# Minibinder design against anaerobic ribonucleoside-triphosphate reductase-activating protein

The site on this target, anaerobic ribonucleoside-triphosphate reductase-activating protein, is built from loops that mix aliphatic side chains and a tyrosine with acidic residues and glycines. A helical binder has to cover the nonpolar surface while leaving each polar group access to either water or a hydrogen-bond partner. All structures and binding outcomes here are computed, not measured.

Target sequence: MNYQTIIKDDLVNGEGVRCSLFVSGCSHGCDGCFNEEAWDYRSGQLFSTETVEIILQELKKPYVSGLSLLGGDPLMKKNIDEVLNLCKVVKETYPSKTIWCWSGYTLDEIMKNHAKDILQYLDVLVDGKFIESEKNLKLPFRGSNNQRILYKNKDF

Starting binder sequence: SRYLTAQEFIDLHNGMIETFRELGVDDLERRARRSLSAYQRGDSPRTVDREMMSLLHAMIDVVDTTEDPRIEEIVLALLPDLVEVIQLYRAQN

Predicted complex (target, then binder):
């Protein structure tokens, strides 16, 4: 898979200080999407073993709370295998660090599709497509009112 | 989902100022005083945010570079409290 960027020491995309990976590739086609450039799975940079080591080095910092997965959609078929492997390595290396994931799939869709195994690794899922008519920039961690913040052991 | 009160902002900053004074980390004490002063003066949300971020980055730098394990431990323990205040402040402004 490819990725757009890694934001180190991110305070915007999840609770606490995050290492945020912005993956490439999305097929949801949301109107008014903030980052249409990320829809192409070939855009950005190649995600590799070196990329995993960069992420692990950032997560080693005691003040970094965890990993955030955003950009396009981390749970797309073209991304899921590498995203699953990354989540597994992070949880094995740093069991106390949290993983947040944004997806245009709903929880119900994830439970029935190719990405269901991700739910064992996530601490927080922000689900639902961006919907321009429901846009609300006052929401924490969300762009539109239809999106939900879902917690492991409460919601899945 | 909780809201940051003015008293919570002030209490955190006064606690940090006292702690940084006791540790002798003068740059951190000065930045905490500037952040509190910007807030109490009623400076714009952008200005208050900038001062809090300047403090946060200086605290991270101290944690990463200090040779004193007491300073490292205490400054590291305060970081989550400041991050929470920054995130709540941004959500409200």
């Amino acid at each position: 898979m490819n990725y757009q960027t890694i934001i180190k020491d991110d305070l915007v995309n999840g609770e606490g200080v995050r290492c945020s990976l912005f993956v490439s590739g999305c097929s949801h086609g949301c109107d008014g999407c903030f980052n249409e450039e990320a829809w192409d799975y070939r855009s950005g940079q190649l995600f590799s073993t070196e990329t995993v080591e960069i992420i692990l080095q950032e997560l080693k910092k005691p003040y970094v709370s965890g990993l955030s997965l955003l950009g396009g959609d981390p749970l797309m078929k073209k991304n899921i295998d590498e995203v699953l492997n990354l989540c597994k390595v992070v949880k094995e290396t740093y069991p106390s660090k949290t993983i947040w994931c944004w997806s245009g799939y709903t929880l119900d869709e994830i439970m029935k599709n190719h990405a269901k195994d991700i739910l064992q690794y996530l601490d927080v899922l922000v689900d639902g497509k961006f919907i321009e008519s429901e846009k609300n920039l006052k929401l924490p961690f969300r762009g539109s009112n239809n999106q939900r913040i879902l917690y492991k052991n409460k919601d899945f | 989902s909780r809201y940051l009160t003015a008293q919570e902002f002030i209490d955190l900053h006064n606690g940090m100022i006292e702690t940084f004074r006791e540790l002798g980390v003068d740059d951190l004490e000065r930045r905490a005083r500037r952040s509190l002063s910007a807030y109490q003066r009623g400076d714009s949300p952008r200005t208050v945010d900038r001062e809090m971020m300047s403090l946060l980055h200086a605290m991270i730098d101290v944690v990463d570079t200090t040779e004193d394990p007491r300073i490292e431990e205490i400054v590291l323990a305060l970081l989550p409290d400041l991050v929470e205040v920054i995130q709540l402040y941004r959500a409200q402004n």

The 93-residue binder meets the target with helices 3 and 4. These face two stretches of target loop, one running from Asp9 to Val17 and the other around Pro62 and Tyr63. Every edit is to the binder, and each variant is built on and compared with the reference, meaning the best design so far.

## Helix 4 and the contacts around target Tyr63

The first variant is Leu76Gly + Val83Asp + Arg90Tyr, all on helix 4. In the starting design, Leu76 rests on target Pro62 and Tyr63, Val83 sits against target Leu11, Gly16 and Val17, and Arg90 grazes target Leu11 and Val12. Carrying these edits, the modelled complex appears far less stable than the reference. The binder has no reliable placement, and the edits are dropped. Glycine removes a nonpolar contact and may loosen the helix, while aspartate brings charge to a greasy patch, but their separate costs are unknown.

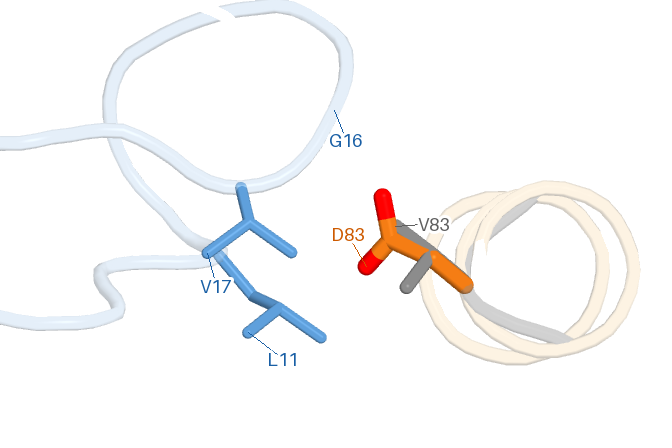
Val83Asp is laid onto the reference pose beside target Leu11, Gly16 and Val17, with the old side chain gray, the new one orange and target residues blue. Here and below, any dashes link polar atoms that lie close in one sampled model; the description keeps to bonds found in a majority of the models.

Val63Ile adds a carbon to a helix 3 side chain that touches target Tyr63. Next to the reference, this variant is predicted to bind about equally well. Isoleucine meets the same tyrosine, which suggests there is room for the extra carbon but little to gain from it. Valine stays.

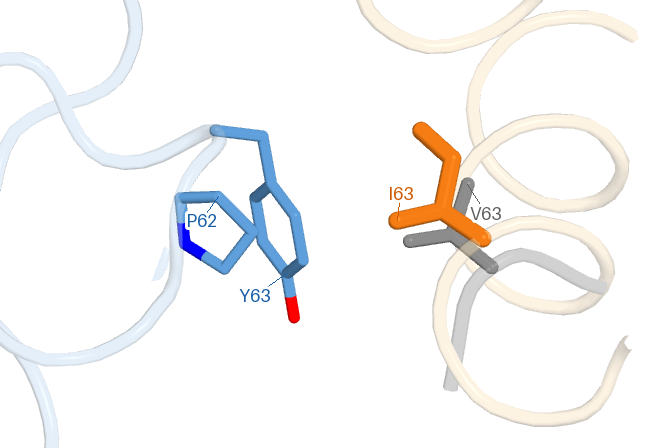
Val63Ile is shown with target Pro62 and Tyr63.

Arg31Lys exchanges one positive residue for another on helix 2, where the arginine makes no lasting contact with the target. In the computed assessment, the binder performs like the reference. Lysine does not engage the target either, which probably explains the result, and the edit is not kept.

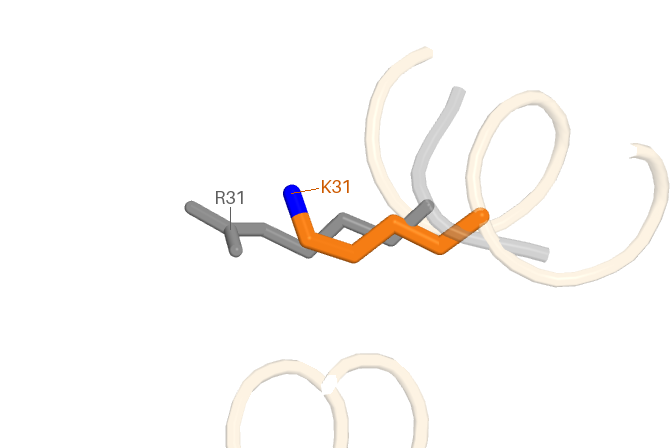
Arg31Lys is shown, with no target residue near enough to draw.

## Facing the target loop from Leu11 to Val17

Val83Leu lengthens the helix 4 side chain that lies against target Leu11, Gly16 and Val17. Relative to the reference, the edit is predicted to be highly detrimental to binding. No dependable bound arrangement emerges, and valine is retained. Since leucine is also nonpolar, shape is the likely problem: a residue lying against a glycine is close to the target backbone and may have no room to grow.

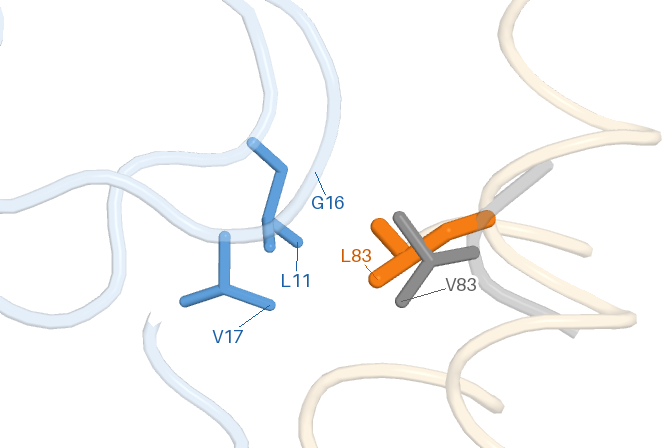
Val83Leu is shown with target Leu11, Gly16 and Val17.

Val83Gln puts a polar amide in place of the same valine, opposite the same target residues. With this edit, the predicted complex appears much less stable than the reference. The binder again cannot be placed with confidence, and the edit is discarded. Glutamine shares leucine's extra length and may also pay for burying its amide without a partner.

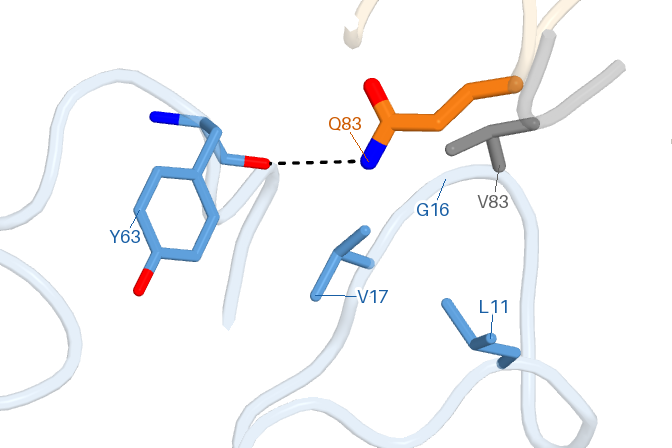
Val83Gln is shown with target Leu11, Gly16, Val17 and Tyr63.

Met53Arg + Gln87Leu + Arg90Tyr alters both contact helices. Met53 brushes target Leu11, Arg90 lightly touches target Leu11 and Val12, and Gln87 hydrogen-bonds to the target backbone at Leu11, Gly14 and Gly16. Compared with the reference, the variant is expected to bind far worse. Its position on the target is uncertain, and it is set aside. Leucine cannot make the glutamine's side-chain hydrogen bonds, a plausible cause, though the other edits may contribute.

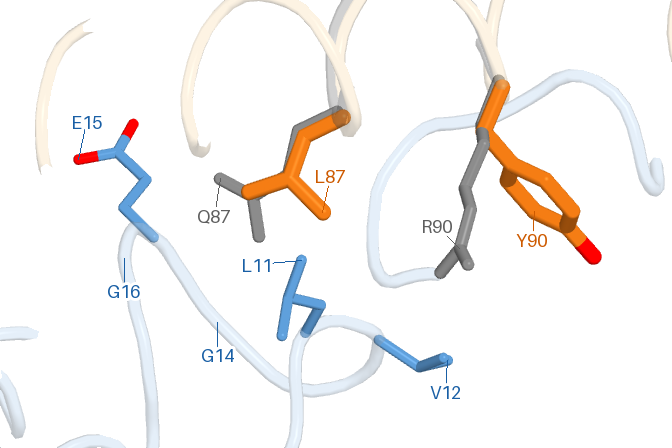
Gln87Leu and Arg90Tyr are laid onto the reference pose beside target Leu11, Val12, Gly14, Glu15 and Gly16.

Gln87His changes only that backbone-binding glutamine. Assessed computationally, the binder underperforms the reference. There is no trustworthy pose to inspect, and glutamine stays. Histidine can donate and accept hydrogen bonds, so polarity alone seems insufficient. The loop probably suits the reach and geometry of the glutamine amide better than those of a rigid ring.

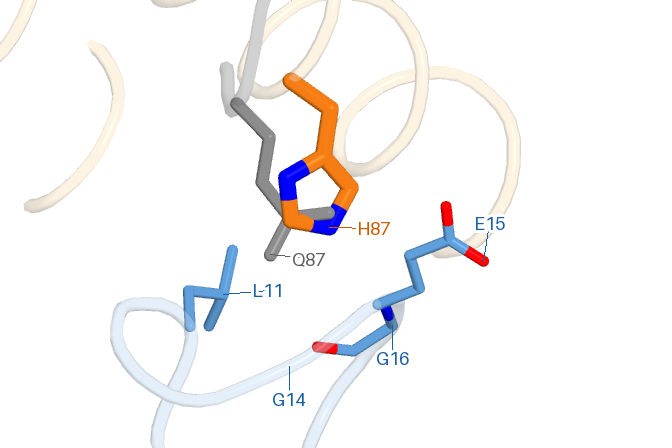
Gln87His is shown with target Leu11, Gly14, Glu15 and Gly16.

## Helix 3 and the surfaces around the interface

Ile60Met replaces a branched helix 3 residue that leans on target Tyr63. Relative to the reference, the edit is predicted to benefit binding, and this variant becomes the new reference. Methionine keeps the tyrosine contact and also reaches target Asp9 and Val17, while binder Gln87 loses its hydrogen bond to target Gly16. The longer, flexible chain likely helps by bridging the two stretches of target loop.

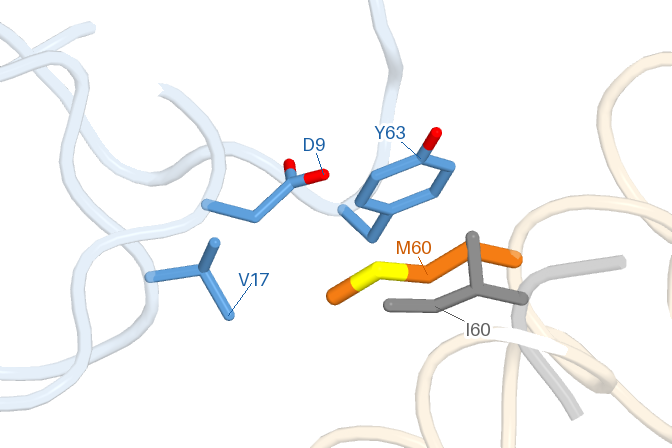
Ile60Met is shown with target Asp9, Val17 and Tyr63.

Tyr3Arg places a charge in a loop near the binder's N-terminus, where tyrosine has no persistent target contact. Carrying it, the modelled complex appears about as stable as the reference. Arginine also finds no partner, presumably because it lies too far from the site, and it is not carried forward.

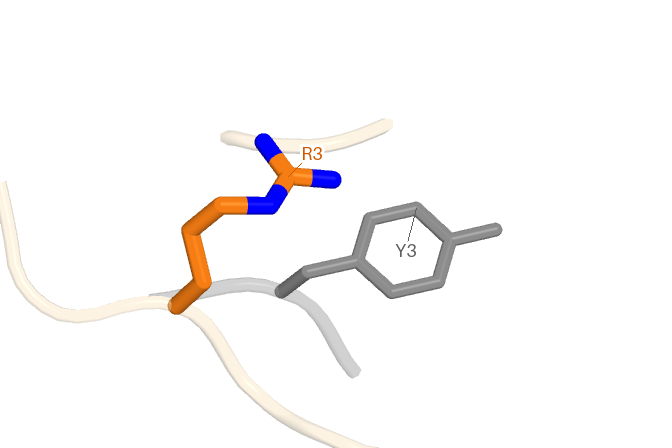
Tyr3Arg is shown, with no target residue close enough to include.

Leu56Tyr + Met60Phe + Leu76Phe introduces aromatic rings across the binding face. Leu56 covers target Leu11, Met60 spans target Asp9, Val17 and Tyr63, and Leu76 meets target Pro62 and Tyr63. Next to the reference, the variant is predicted to bind much worse. It yields no convincing pose and is dropped. The rings may overfill a closely fitted surface, although none can be blamed individually.

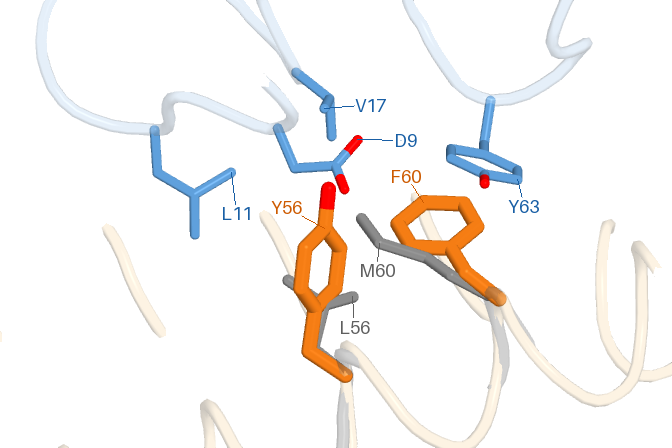
Met60Phe and Leu56Tyr are laid onto the reference pose beside target Asp9, Leu11, Val17 and Tyr63.

Arg90Ile puts a nonpolar residue where arginine only skims target Leu11 and Val12. On assessment, the binder is predicted to perform like the reference, which stands. Isoleucine makes no stable target contact, and the hydrogen bond from binder Gln87 to target Gly16 returns. The arginine's glancing contact appears to be worth little.

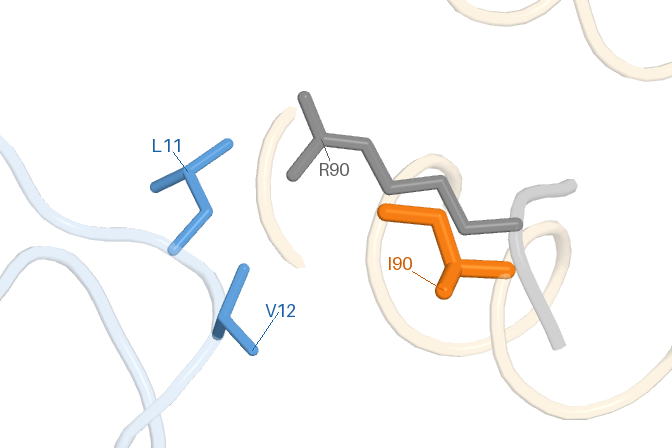
Arg90Ile is shown with target Leu11 and Val12.

Leu55Ala trims a helix 3 residue that, unlike its neighbour Leu56, does not engage the target. The edit is expected to be neutral for binding relative to the reference, and it is not adopted. Alanine also stays out of the interface. Binder Gln87 again regains its bond to target Gly16, suggesting that this particular bond can come and go with little consequence.

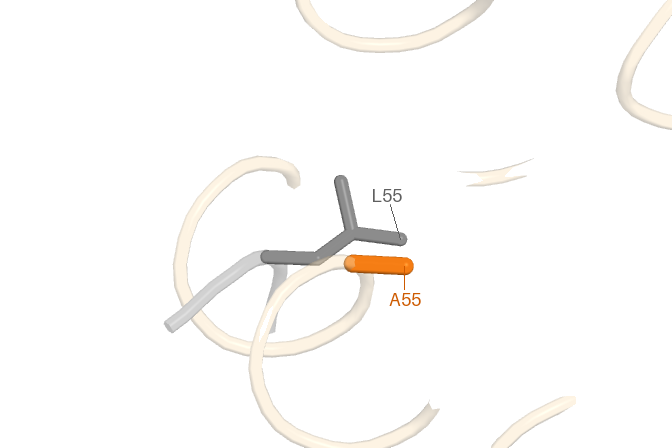
Leu55Ala is shown, with no target residue within drawing range.

Tyr3Arg + Ser37Ala + Met60Leu combines edits at two noncontacting positions, in the N-terminal loop and helix 2, with replacement of the methionine that touches target Asp9, Val17 and Tyr63. With these edits, the computed complex appears far less stable than the reference. No reliable pose results, and the variant is rejected. Tyr3Arg is neutral alone and Ser37 lies outside the interface, so suspicion falls on Met60Leu, whose branch sits farther out than isoleucine's and may fit poorly here. An effect of Ser37Ala is not excluded.

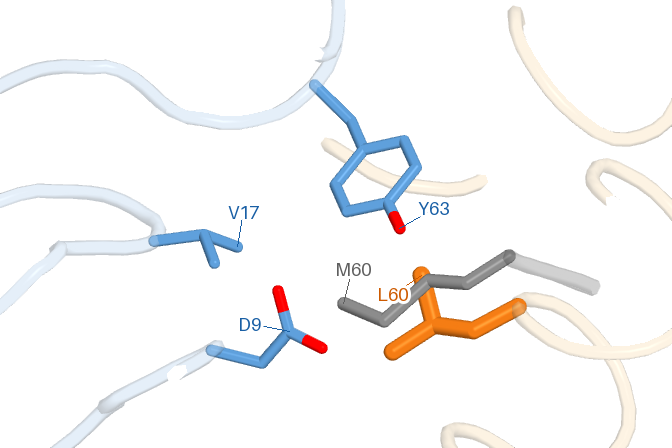
Met60Leu is shown with target Asp9, Val17 and Tyr63.

Gly15Lys + Arg31Lys + Ser35Ala changes residues on helices 1 and 2, none in steady contact with the target. Beside the reference, the variant is predicted to bind about as well. The new side chains remain uninvolved, though the bond between binder Gln87 and target Gly16 reappears. These positions seem too remote to matter much, and the reference is unchanged.

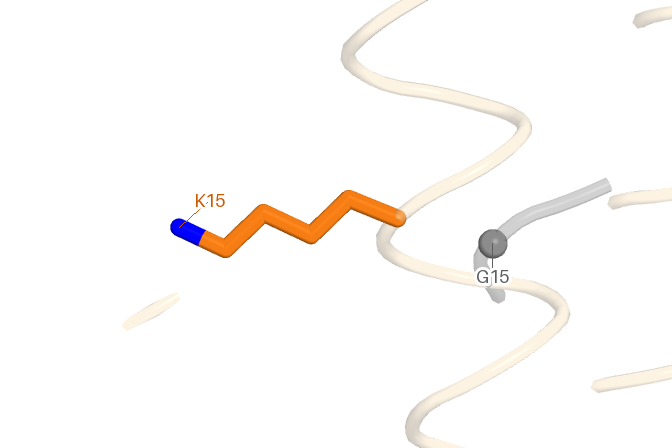
Gly15Lys is shown, with no target residue near enough to appear.

## Helix 4 beside target Pro62 and Tyr63

Leu76Arg substitutes a long, charged side chain for the leucine lying on target Pro62 and Tyr63. As modelled, the binder falls far short of the reference. It has no well-defined placement, and leucine is kept. The proline and tyrosine rings likely favor a nonpolar partner of moderate size, a reading consistent with the combined variants that put glycine or phenylalanine here.

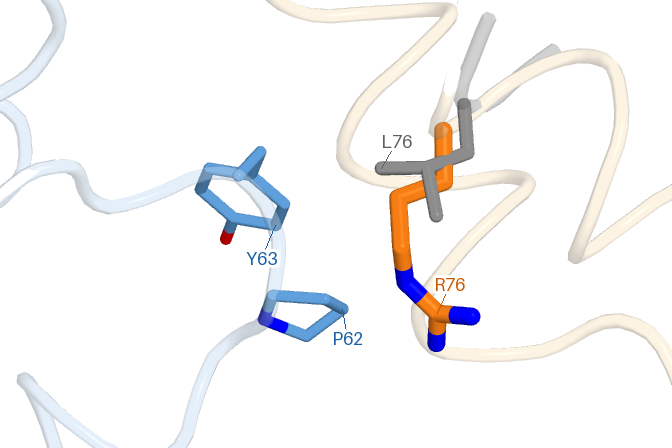
Leu76Arg is shown with target Pro62 and Tyr63.

Glu72Lys + Glu73Arg + Pro80Phe reverses two charges and replaces a proline within helix 4. None of the original residues holds a contact with the target. Relative to the reference, the combination is predicted to be highly beneficial for binding, and it becomes the reference. Phe80 now presses against target Tyr63, while Lys72 and Arg73 make no lasting target contact. Binder Gln87 gains a contact with target Glu15 and recovers its bond to target Gly16, and binder Val83 loses touch with target Leu11.

The added aromatic contact is the most visible explanation. Removing proline could also regularize the helix, and the charge reversals could improve longer-range attraction to the target's acidic residues. No variant separates these effects, so the gain belongs to the edits together.

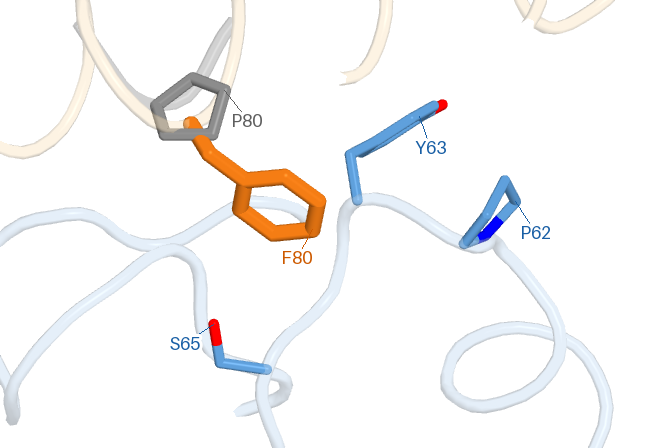
Pro80Phe is shown with target Pro62, Tyr63 and Ser65.

## The interface as a whole

The best design carries Ile60Met + Glu72Lys + Glu73Arg + Pro80Phe. It is predicted to bind far better than the starting design, and its interface is modelled with confidence.

Final binder sequence: SRYLTAQEFIDLHNGMIETFRELGVDDLERRARRSLSAYQRGDSPRTVDREMMSLLHAMMDVVDTTEDPRIKRIVLALLFDLVEVIQLYRAQN

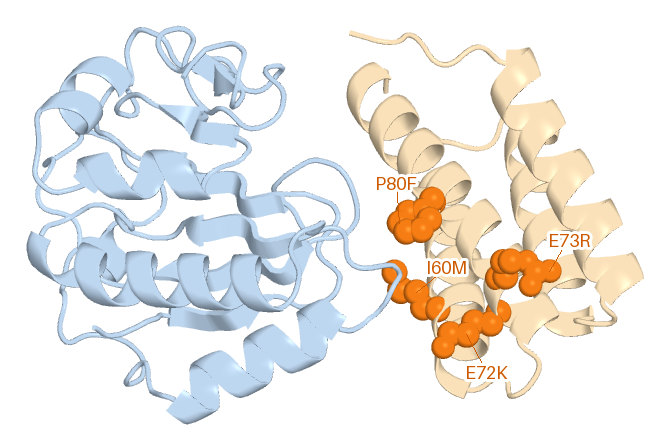
The final complex is shown with the target pale blue, the binder pale orange and the side chains that differ from the start as orange spheres.

The predictions favor a binder that surrounds target Tyr63 with nonpolar side chains. Binder Met60, Val63, Leu76, Leu79 and Phe80 do this, while Asp64 adds a hydrogen bond to the tyrosine. Flexible methionine is preferred at binder position 60, where it also reaches target Val17, and leucine at 76, where it also covers target Pro62. Binder position 63 accepts valine or isoleucine. Phenylalanine at 80 is supported only in the company of Lys72 and Arg73.

Along the other target loop, the predictions favor a compact valine at binder position 83, against target Gly16 and Val17, and glutamine at 87 to hydrogen-bond with the target backbone. Binder Met53, Leu56 and Ile86 give target Leu11 a nonpolar cover. The edits tried at binder positions 3, 15, 31, 35 and 55, along with Arg90Ile, offer no predicted gain. The predictions argue against longer or polar residues at 83, replacing the amide at 87 and arginine at 76. On the weaker evidence of combined edits, they also disfavor leucine at 60, glycine at 76 and simultaneous aromatic rings at 56, 60 and 76.